Q: The target is the antitoxin HicB from Microbacteriaceae: MAGMTSSNSNSNSKPKRRFEATARREGRWWIVTVDELQAVTQARSVREIDDMATGLVSALLDLEPDDIEVHVEVQLPSEVAEAWREAGRLREQADEASRQAAELSRRAVRSLVSEQRVTQVDAAALLGISQQRVHQLAH

The starting minibinder is: MTKEELAEKYYKNFIEFAKERADENPDYKYAYKQLKEGKYEKVIEKYGDKWKDNKIFFSIFFLFLYKKLKKQ

Modelled complex:
Amino acid sequence: MAGMTSSNSNSNSKPKRRFEATARREGRWWIVTVDELQAVTQARSVREIDDMATGLVSALLDLEPDDIEVHVEVQLPSEVAEAWREAGRLREQADEASRQAAELSRRAVRSLVSEQRVTQVDAAALLGISQQRVHQLAH
Amino acid sequence: MTKEELAEKYYKNFIEFAKERADENPDYKYAYKQLKEGKYEKVIEKYGDKWKDNKIFFSIFFLFLYKKLKKQ
Repeated sequence: MAGMTSSNSNSNSKPKRRFEATARREGRWWIVTVDELQAVTQARSVREIDDMATGLVSALLDLEPDDIEVHVEVQLPSEVAEAWREAGRLREQADEASRQAAELSRRAVRSLVSEQRVTQVDAAALLGISQQRVHQLAH
Repeated sequence: MTKEELAEKYYKNFIEFAKERADENPDYKYAYKQLKEGKYEKVIEKYGDKWKDNKIFFSIFFLFLYKKLKKQ
């Protein structure tokens, strides 16, 4: 808050009124609900959800669409959400393993080149990797 | 999008939504029949006082109100 005291017409944009919505799949429709307004609308596709939510709020409160921001949480079936969440967890584990392997690879190359004084050409041969890769890892 | 463009999308979406449910729900059957003939006033007359009790019909009510204000 304290860091945002400066404003003028050239750098300032009007804050939008913010609303929360949920979107839930029912049949081939997304049912969009804005609970604080006790209101619902229907979207055919995920891309349409934001427009439908904005239009709902705009009509109910007589606000211009440009003055509204609706955050929509798209709710997935529990088994889909669980599978997707687990896939994300596994991807994160793979990323961490990759980062660890890269760090250990750098340590190995730098030990060969700097501590053991092996040439980069010989280090590539010993480790079974390209000379370009040895150069990248040494620096 | 303008208010008018958004309202038109709502109206078209609701007609299609009601069409899909017409065989299983007499309220949607009635709404679809009237709306495809442009008789949205009949739908509002029948369900307008019930919008608090049925979120799905709320969209018809606010689209009707929006269109009525546009004409004036």

A: All structures and binding outcomes here are computational predictions, not experimental measurements.

Q: The first candidate is Tyr10Met+Glu20Asp, in the binder's first helix. Tyr10 touches target Met52 and Gly55, hydrogen-bonding to the Met52 backbone, while Glu20 engages target Arg28, Trp29 and Arg44. Would the binder hold on more firmly?

A: Yes, far more firmly by prediction, and this becomes the reference. Met10 gives up the hydrogen bond but also reaches target Leu56. Asp20 keeps the Arg28 salt bridge and Trp29 hydrogen bond, losing Arg44, and binder Arg21 pairs with target Glu26. Flexible methionine may fit the nonpolar patch better, though either change could be responsible.

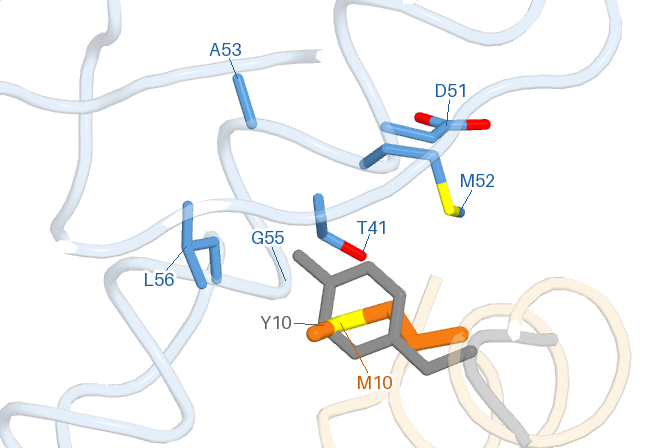
Tyr10Met near target Met52, Gly55 and Leu56, with the old side chain gray, the new one orange and target residues blue. In every panel, a dashed line is a polar contact in that particular model; a bond that most other predictions lack is treated as absent in the text.

Q: In the binder's fourth helix, Ser59 only grazes target Val40 and Gln42, and Phe64 makes no lasting contact. Is Ser59Gln+Phe64Leu an improvement?

A: No, predicted binding is neither better nor worse. Binder Phe61 now meets target Ala59, but both new side chains stay as uninvolved as the old, which probably explains the tie.

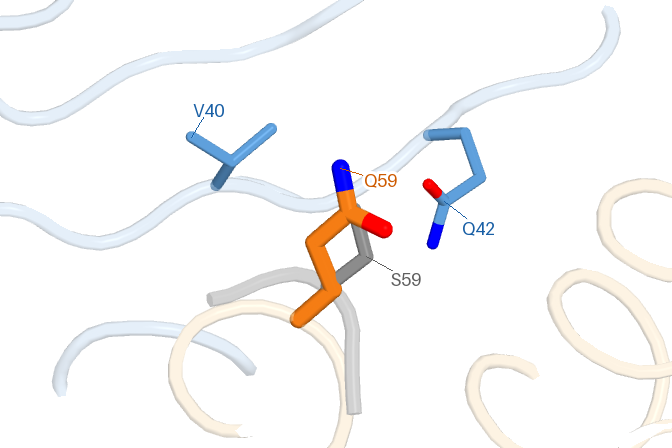
Ser59Gln beside target Val40 and Gln42.

Q: Gly48Ala+Ser59Gln pairs that glutamine with a change at a binder loop glycine clear of the target. Would I regret ordering it?

A: Not really; modelled binding is unchanged, and the reference stays. Gln59 now rests against target Val40, apparently too small a gain to matter.

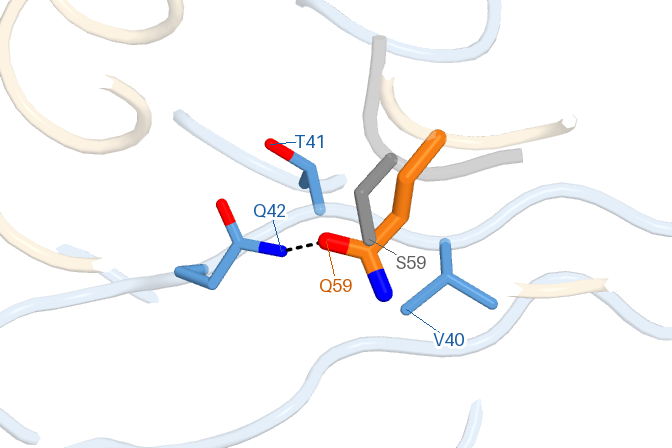
Ser59Gln with target Val40, Thr41 and Gln42.

Q: Binder Met10 lies against target Met52, Gly55 and Leu56. Binder Asn13 touches target Trp29 and hydrogen-bonds to Arg44, Glu48 and the Gln42 backbone. Would Met10Leu+Asn13Glu make the binder better?

A: Probably not; it looks worse in the prediction. Leu10 gains a backbone hydrogen bond to Gln42 but loses Leu56. Glu13 forms a salt bridge with Arg44, yet sits close to the negative Glu48. That repulsion and the loss of asparagine's hydrogen bonds may outweigh the gains.

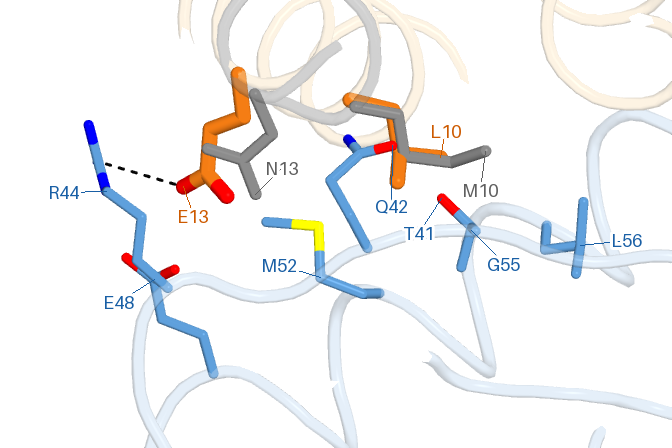
Met10Leu+Asn13Glu among target Gln42, Arg44, Glu48, Met52 and Leu56.

Q: Asn13Arg+Leu65Tyr replaces the same asparagine and a fourth-helix leucine touching target Ala59. Which binds more tightly, this candidate or the reference?

A: Neither; they are predicted to be equivalent. Arg13 lies along target Trp29, Arg44 and Met52 and pairs with Glu48, while Tyr65 keeps Ala59. New salt bridges, here and elsewhere, may offset the lost hydrogen bonds.

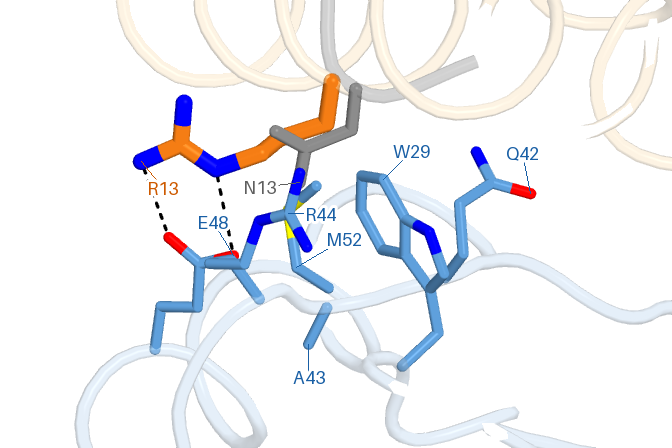
Asn13Arg among target Trp29, Arg44, Glu48 and Met52.

Q: Asn13Trp+Arg21Tyr changes that hydrogen-bonding position again, along with the binder arginine paired with target Glu26. Does it sacrifice binding strength?

A: Yes, a great deal of predicted strength is lost. Trp13 touches the same neighbors as Arg13, but with no salt bridge or hydrogen bond, and Tyr21 only brushes Glu26. Bulk seems a poor substitute for polar partners, though the two effects can't be separated.

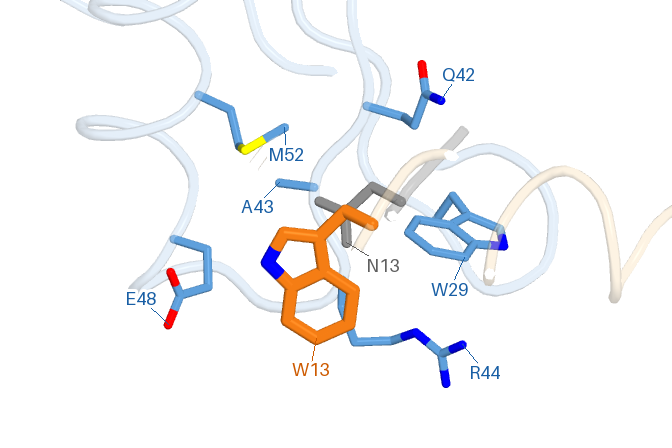
Asn13Trp among target Trp29, Arg44, Glu48 and Met52.

Q: In the binder's fourth helix, Phe58 leans on target Gln38, and Ser59 skims Val40 and Gln42. With Phe58Arg+Ser59Gln, would the grip be firmer?

A: Yes, it is predicted to be firmer, and both changes join the reference. Arg58 hydrogen-bonds to the Gln38 backbone, and its own backbone bonds to that of Val40. Gln59 touches Val40 and hydrogen-bonds to Gln42, while binder Lys68 gains a salt bridge with target Asp62. This target strand seems to favor polar partners. Earlier candidates with Ser59Gln bring no gain, suggesting that Arg58 or the combination matters.

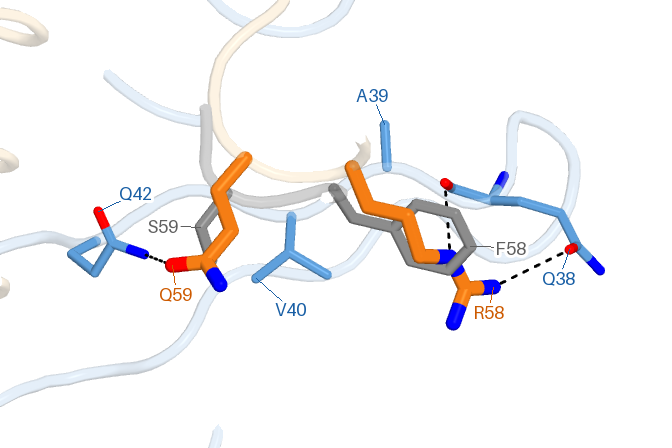
Phe58Arg+Ser59Gln along target Gln38, Ala39, Val40 and Gln42.

Q: Binder Glu16 pairs with target Arg28 and touches Trp29, and Gln59 has those Val40 and Gln42 contacts. Does Glu16Leu+Gln59Trp improve binding?

A: No, the prediction is a regression. Leu16 keeps only Trp29. Trp59 spreads over target Ile31, Val40, Thr41 and Gln42 but makes no hydrogen bond. The wider contact probably fails to repay the polar interactions lost at both positions.

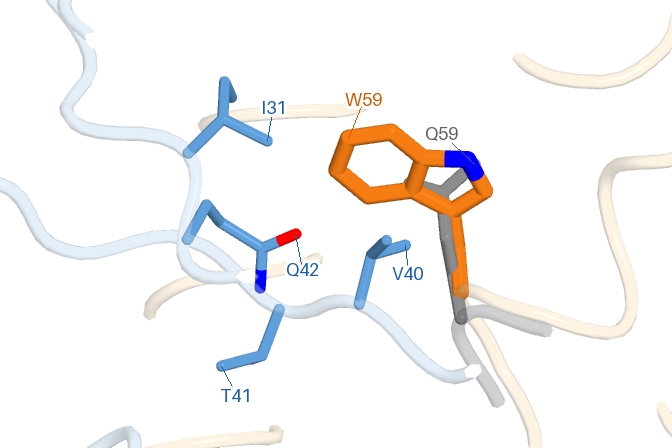
Gln59Trp beside target Ile31, Val40, Thr41 and Gln42.

Q: Asn13Leu+Glu16Asp alters the binder's links to target Gln42, Arg44 and Glu48, and its salt bridge with Arg28. Is that an order I'd regret?

A: Probably; computed binding gets worse. Leu13 touches target Trp29 and Met52, but its side chain cannot hydrogen-bond. The shorter Asp16 switches from Arg28 to Arg44. Losing the asparagine's network is a plausible cause, though the switch may contribute.

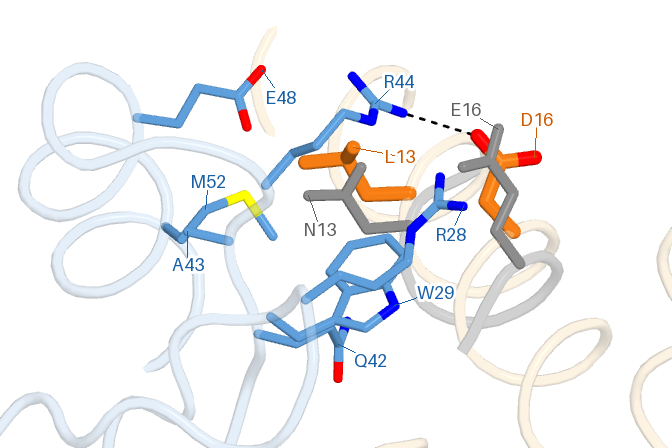
Asn13Leu+Glu16Asp near target Arg28, Trp29, Arg44 and Met52.

Q: Binder Phe17 sits against target Trp29, Ile31 and Gln42, and binder Lys68 pairs with target Asp62. Would Phe17Tyr+Lys68Arg make a better binder?

A: Probably not; predicted binding looks unchanged. All those contacts survive, and Tyr17 adds a hydrogen bond to target Glu26. That bond may merely replace one with water.

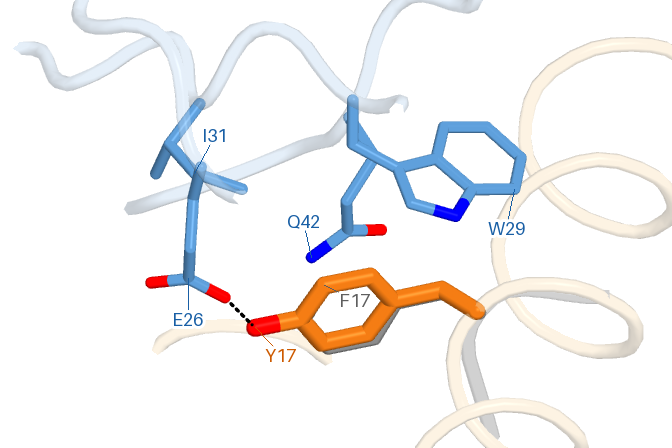
Phe17Tyr with target Glu26, Trp29, Ile31 and Gln42.

Q: Leu6, in the binder's first helix, nestles among target Asp51, Thr54, Gly55 and Pro65, while Arg58 bonds to the target strand. Which binds more tightly, Leu6Tyr+Arg58Asn or the reference?

A: The reference, by a wide predicted margin. Tyr6 shifts toward target Met52, Leu56 and Ala59 and hydrogen-bonds to Thr41, and binder Lys3 stops resting on target Glu64 and Pro65. Asn58 hardly reaches the strand. The ring may be too large for leucine's site, and the asparagine too short for arginine's.

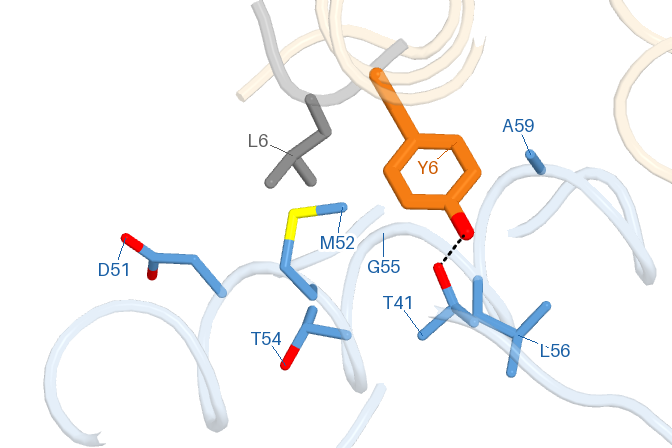
Leu6Tyr among target Thr41, Met52, Gly55, Leu56 and Ala59.

Q: Phe17Ile+Arg58Phe replaces the binder's ring beside target Trp29 and Ile31, and returns the strand-bonding arginine to phenylalanine. Does that cost binding strength?

A: Yes, the predicted loss is large. The binder cannot be placed reliably on the target, so there are no trustworthy contacts to explain the result.

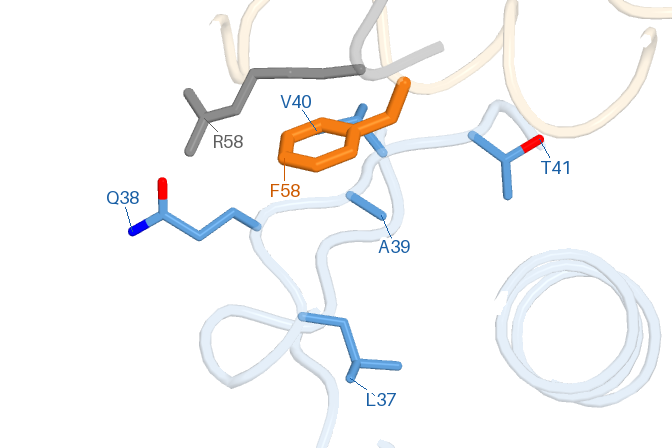
Arg58Phe, with the candidate laid onto the reference's pose, near target Gln38, Ala39 and Val40.

Q: Leu6Phe+Phe17Ala changes the binder's leucine by target Thr54 and Pro65, and its ring against Trp29, Ile31 and Gln42. Would it hold the target more firmly?

A: No, far less firmly, according to the prediction. Phe6 moves toward target Met52, Leu56 and Ala59, much like tyrosine, and Ala17 retains only Trp29. Crowding at one position and a gap at the other could both contribute.

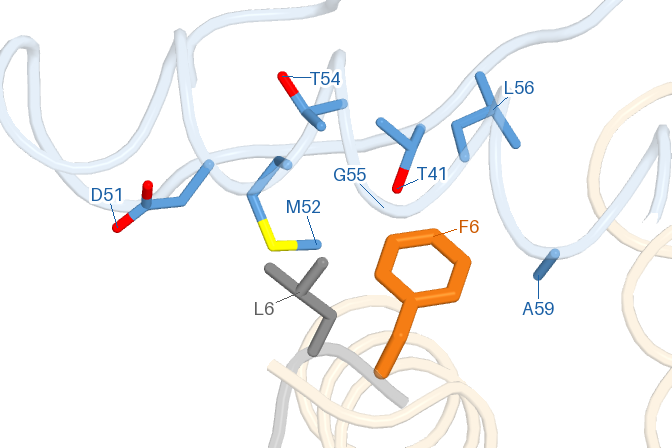
Leu6Phe among target Met52, Gly55, Leu56 and Ala59.

Q: Leu6Ile+Lys12Arg swaps that same leucine for its isomer and changes a binder lysine with no lasting target contact. Is it an improvement?

A: No, it is a computed step backward. Ile6 keeps target Pro65 but loses Asp51, Thr54 and Gly55, and Arg12 stays out of contact. Isoleucine branches closer to the backbone, so shape probably matters here as well as size.

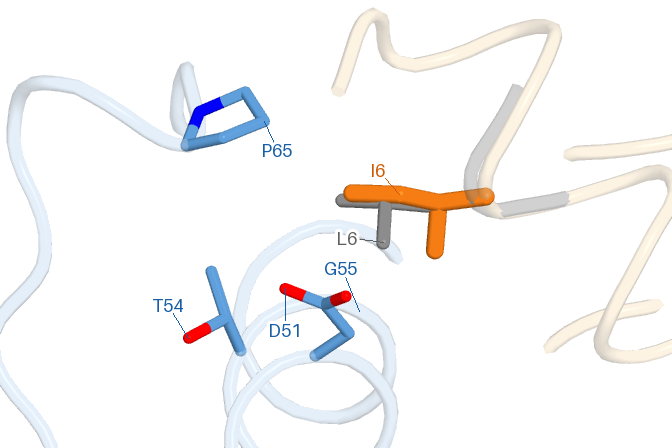
Leu6Ile with target Asp51, Thr54, Gly55 and Pro65.

Q: Binder Glu4 has no regular target partner, and Phe17 touches target Trp29, Ile31 and Gln42. Would I regret ordering Glu4Lys+Phe17Tyr?

A: Not really; expected binding is unchanged. Lys4 finds no partner either, and Tyr17 keeps the ring's contacts, this time without bonding to target Glu26. Either ring seems to serve.

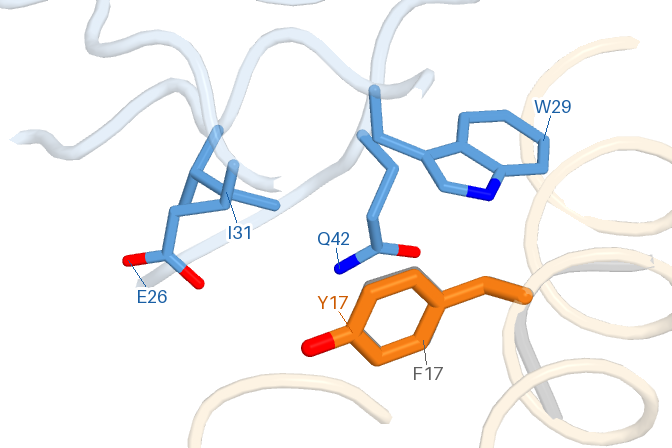
Phe17Tyr beside target Glu26, Trp29, Ile31 and Gln42.

Q: Binder Phe14 just brushes target Gln42, and Arg58 bonds to the target backbone at Gln38 and Val40. Would Phe14Gln+Arg58Met make the binder better?

A: Probably not; it is modelled as worse. Gln14 gains a hydrogen bond to Gln42, but Met58 only touches target Ala39, and binder Lys9 loses its salt bridge with target Glu48. The missing strand bonds are a likely contributor.

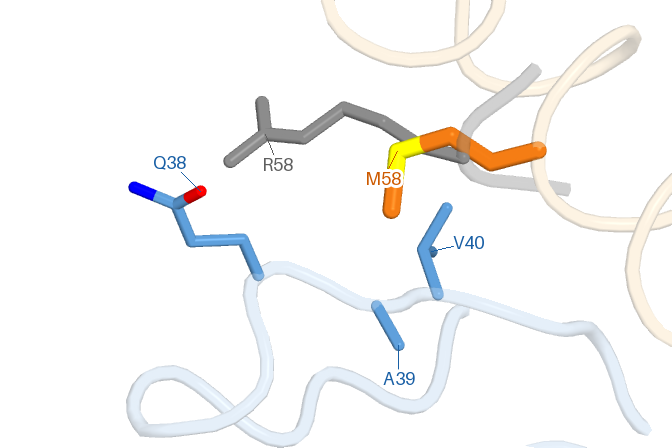
Arg58Met along target Gln38, Ala39 and Val40.

Q: Which design comes out best overall?

A: The one carrying Tyr10Met+Glu20Asp+Phe58Arg+Ser59Gln, predicted to bind far better than the start, with a confidently modelled interface.

Its sequence is: MTKEELAEKMYKNFIEFAKDRADENPDYKYAYKQLKEGKYEKVIEKYGDKWKDNKIFRQIFFLFLYKKLKKQ

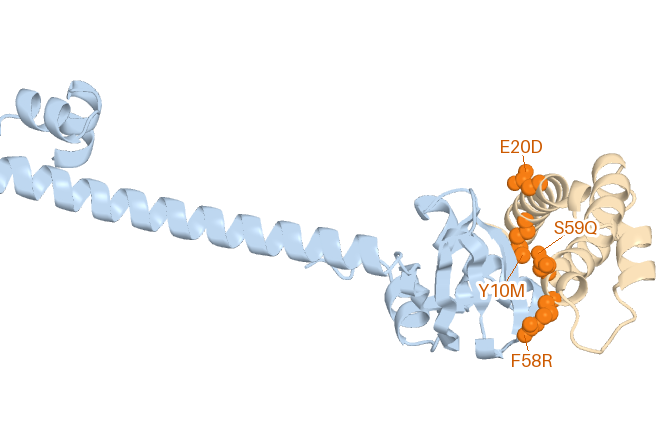
The whole final complex, with the target pale blue, the binder pale orange and side chains that differ from the start as orange spheres.

Q: What does this target want from a binder?

A: Along the binder's first helix, the predictions favor well-fitted nonpolar side chains: leucine at 6 and methionine at 10 against the target helix around Gly55, and phenylalanine or tyrosine at 17 against target Trp29 and Ile31. Position 13 suits a polar residue compatible with both target Arg44 and Glu48, namely asparagine, with arginine apparently tolerated. Acidic residues at binder positions 16 and 20 meet target Arg28.

On the fourth helix, they favor Arg58 with Gln59, hydrogen-bonding to the target strand from Gln38 to Gln42. Binder Lys3, Lys9 and Lys68 complement the target's acidic residues.

They disfavor candidates with aromatic rings or isoleucine at 6, glutamate or nonpolar residues at 13, no ring at 17, or no arginine at 58. Because the changes come in pairs, each of these preferences is an inference. The recurring warning is against trading hydrogen bonds and salt bridges for bulk alone.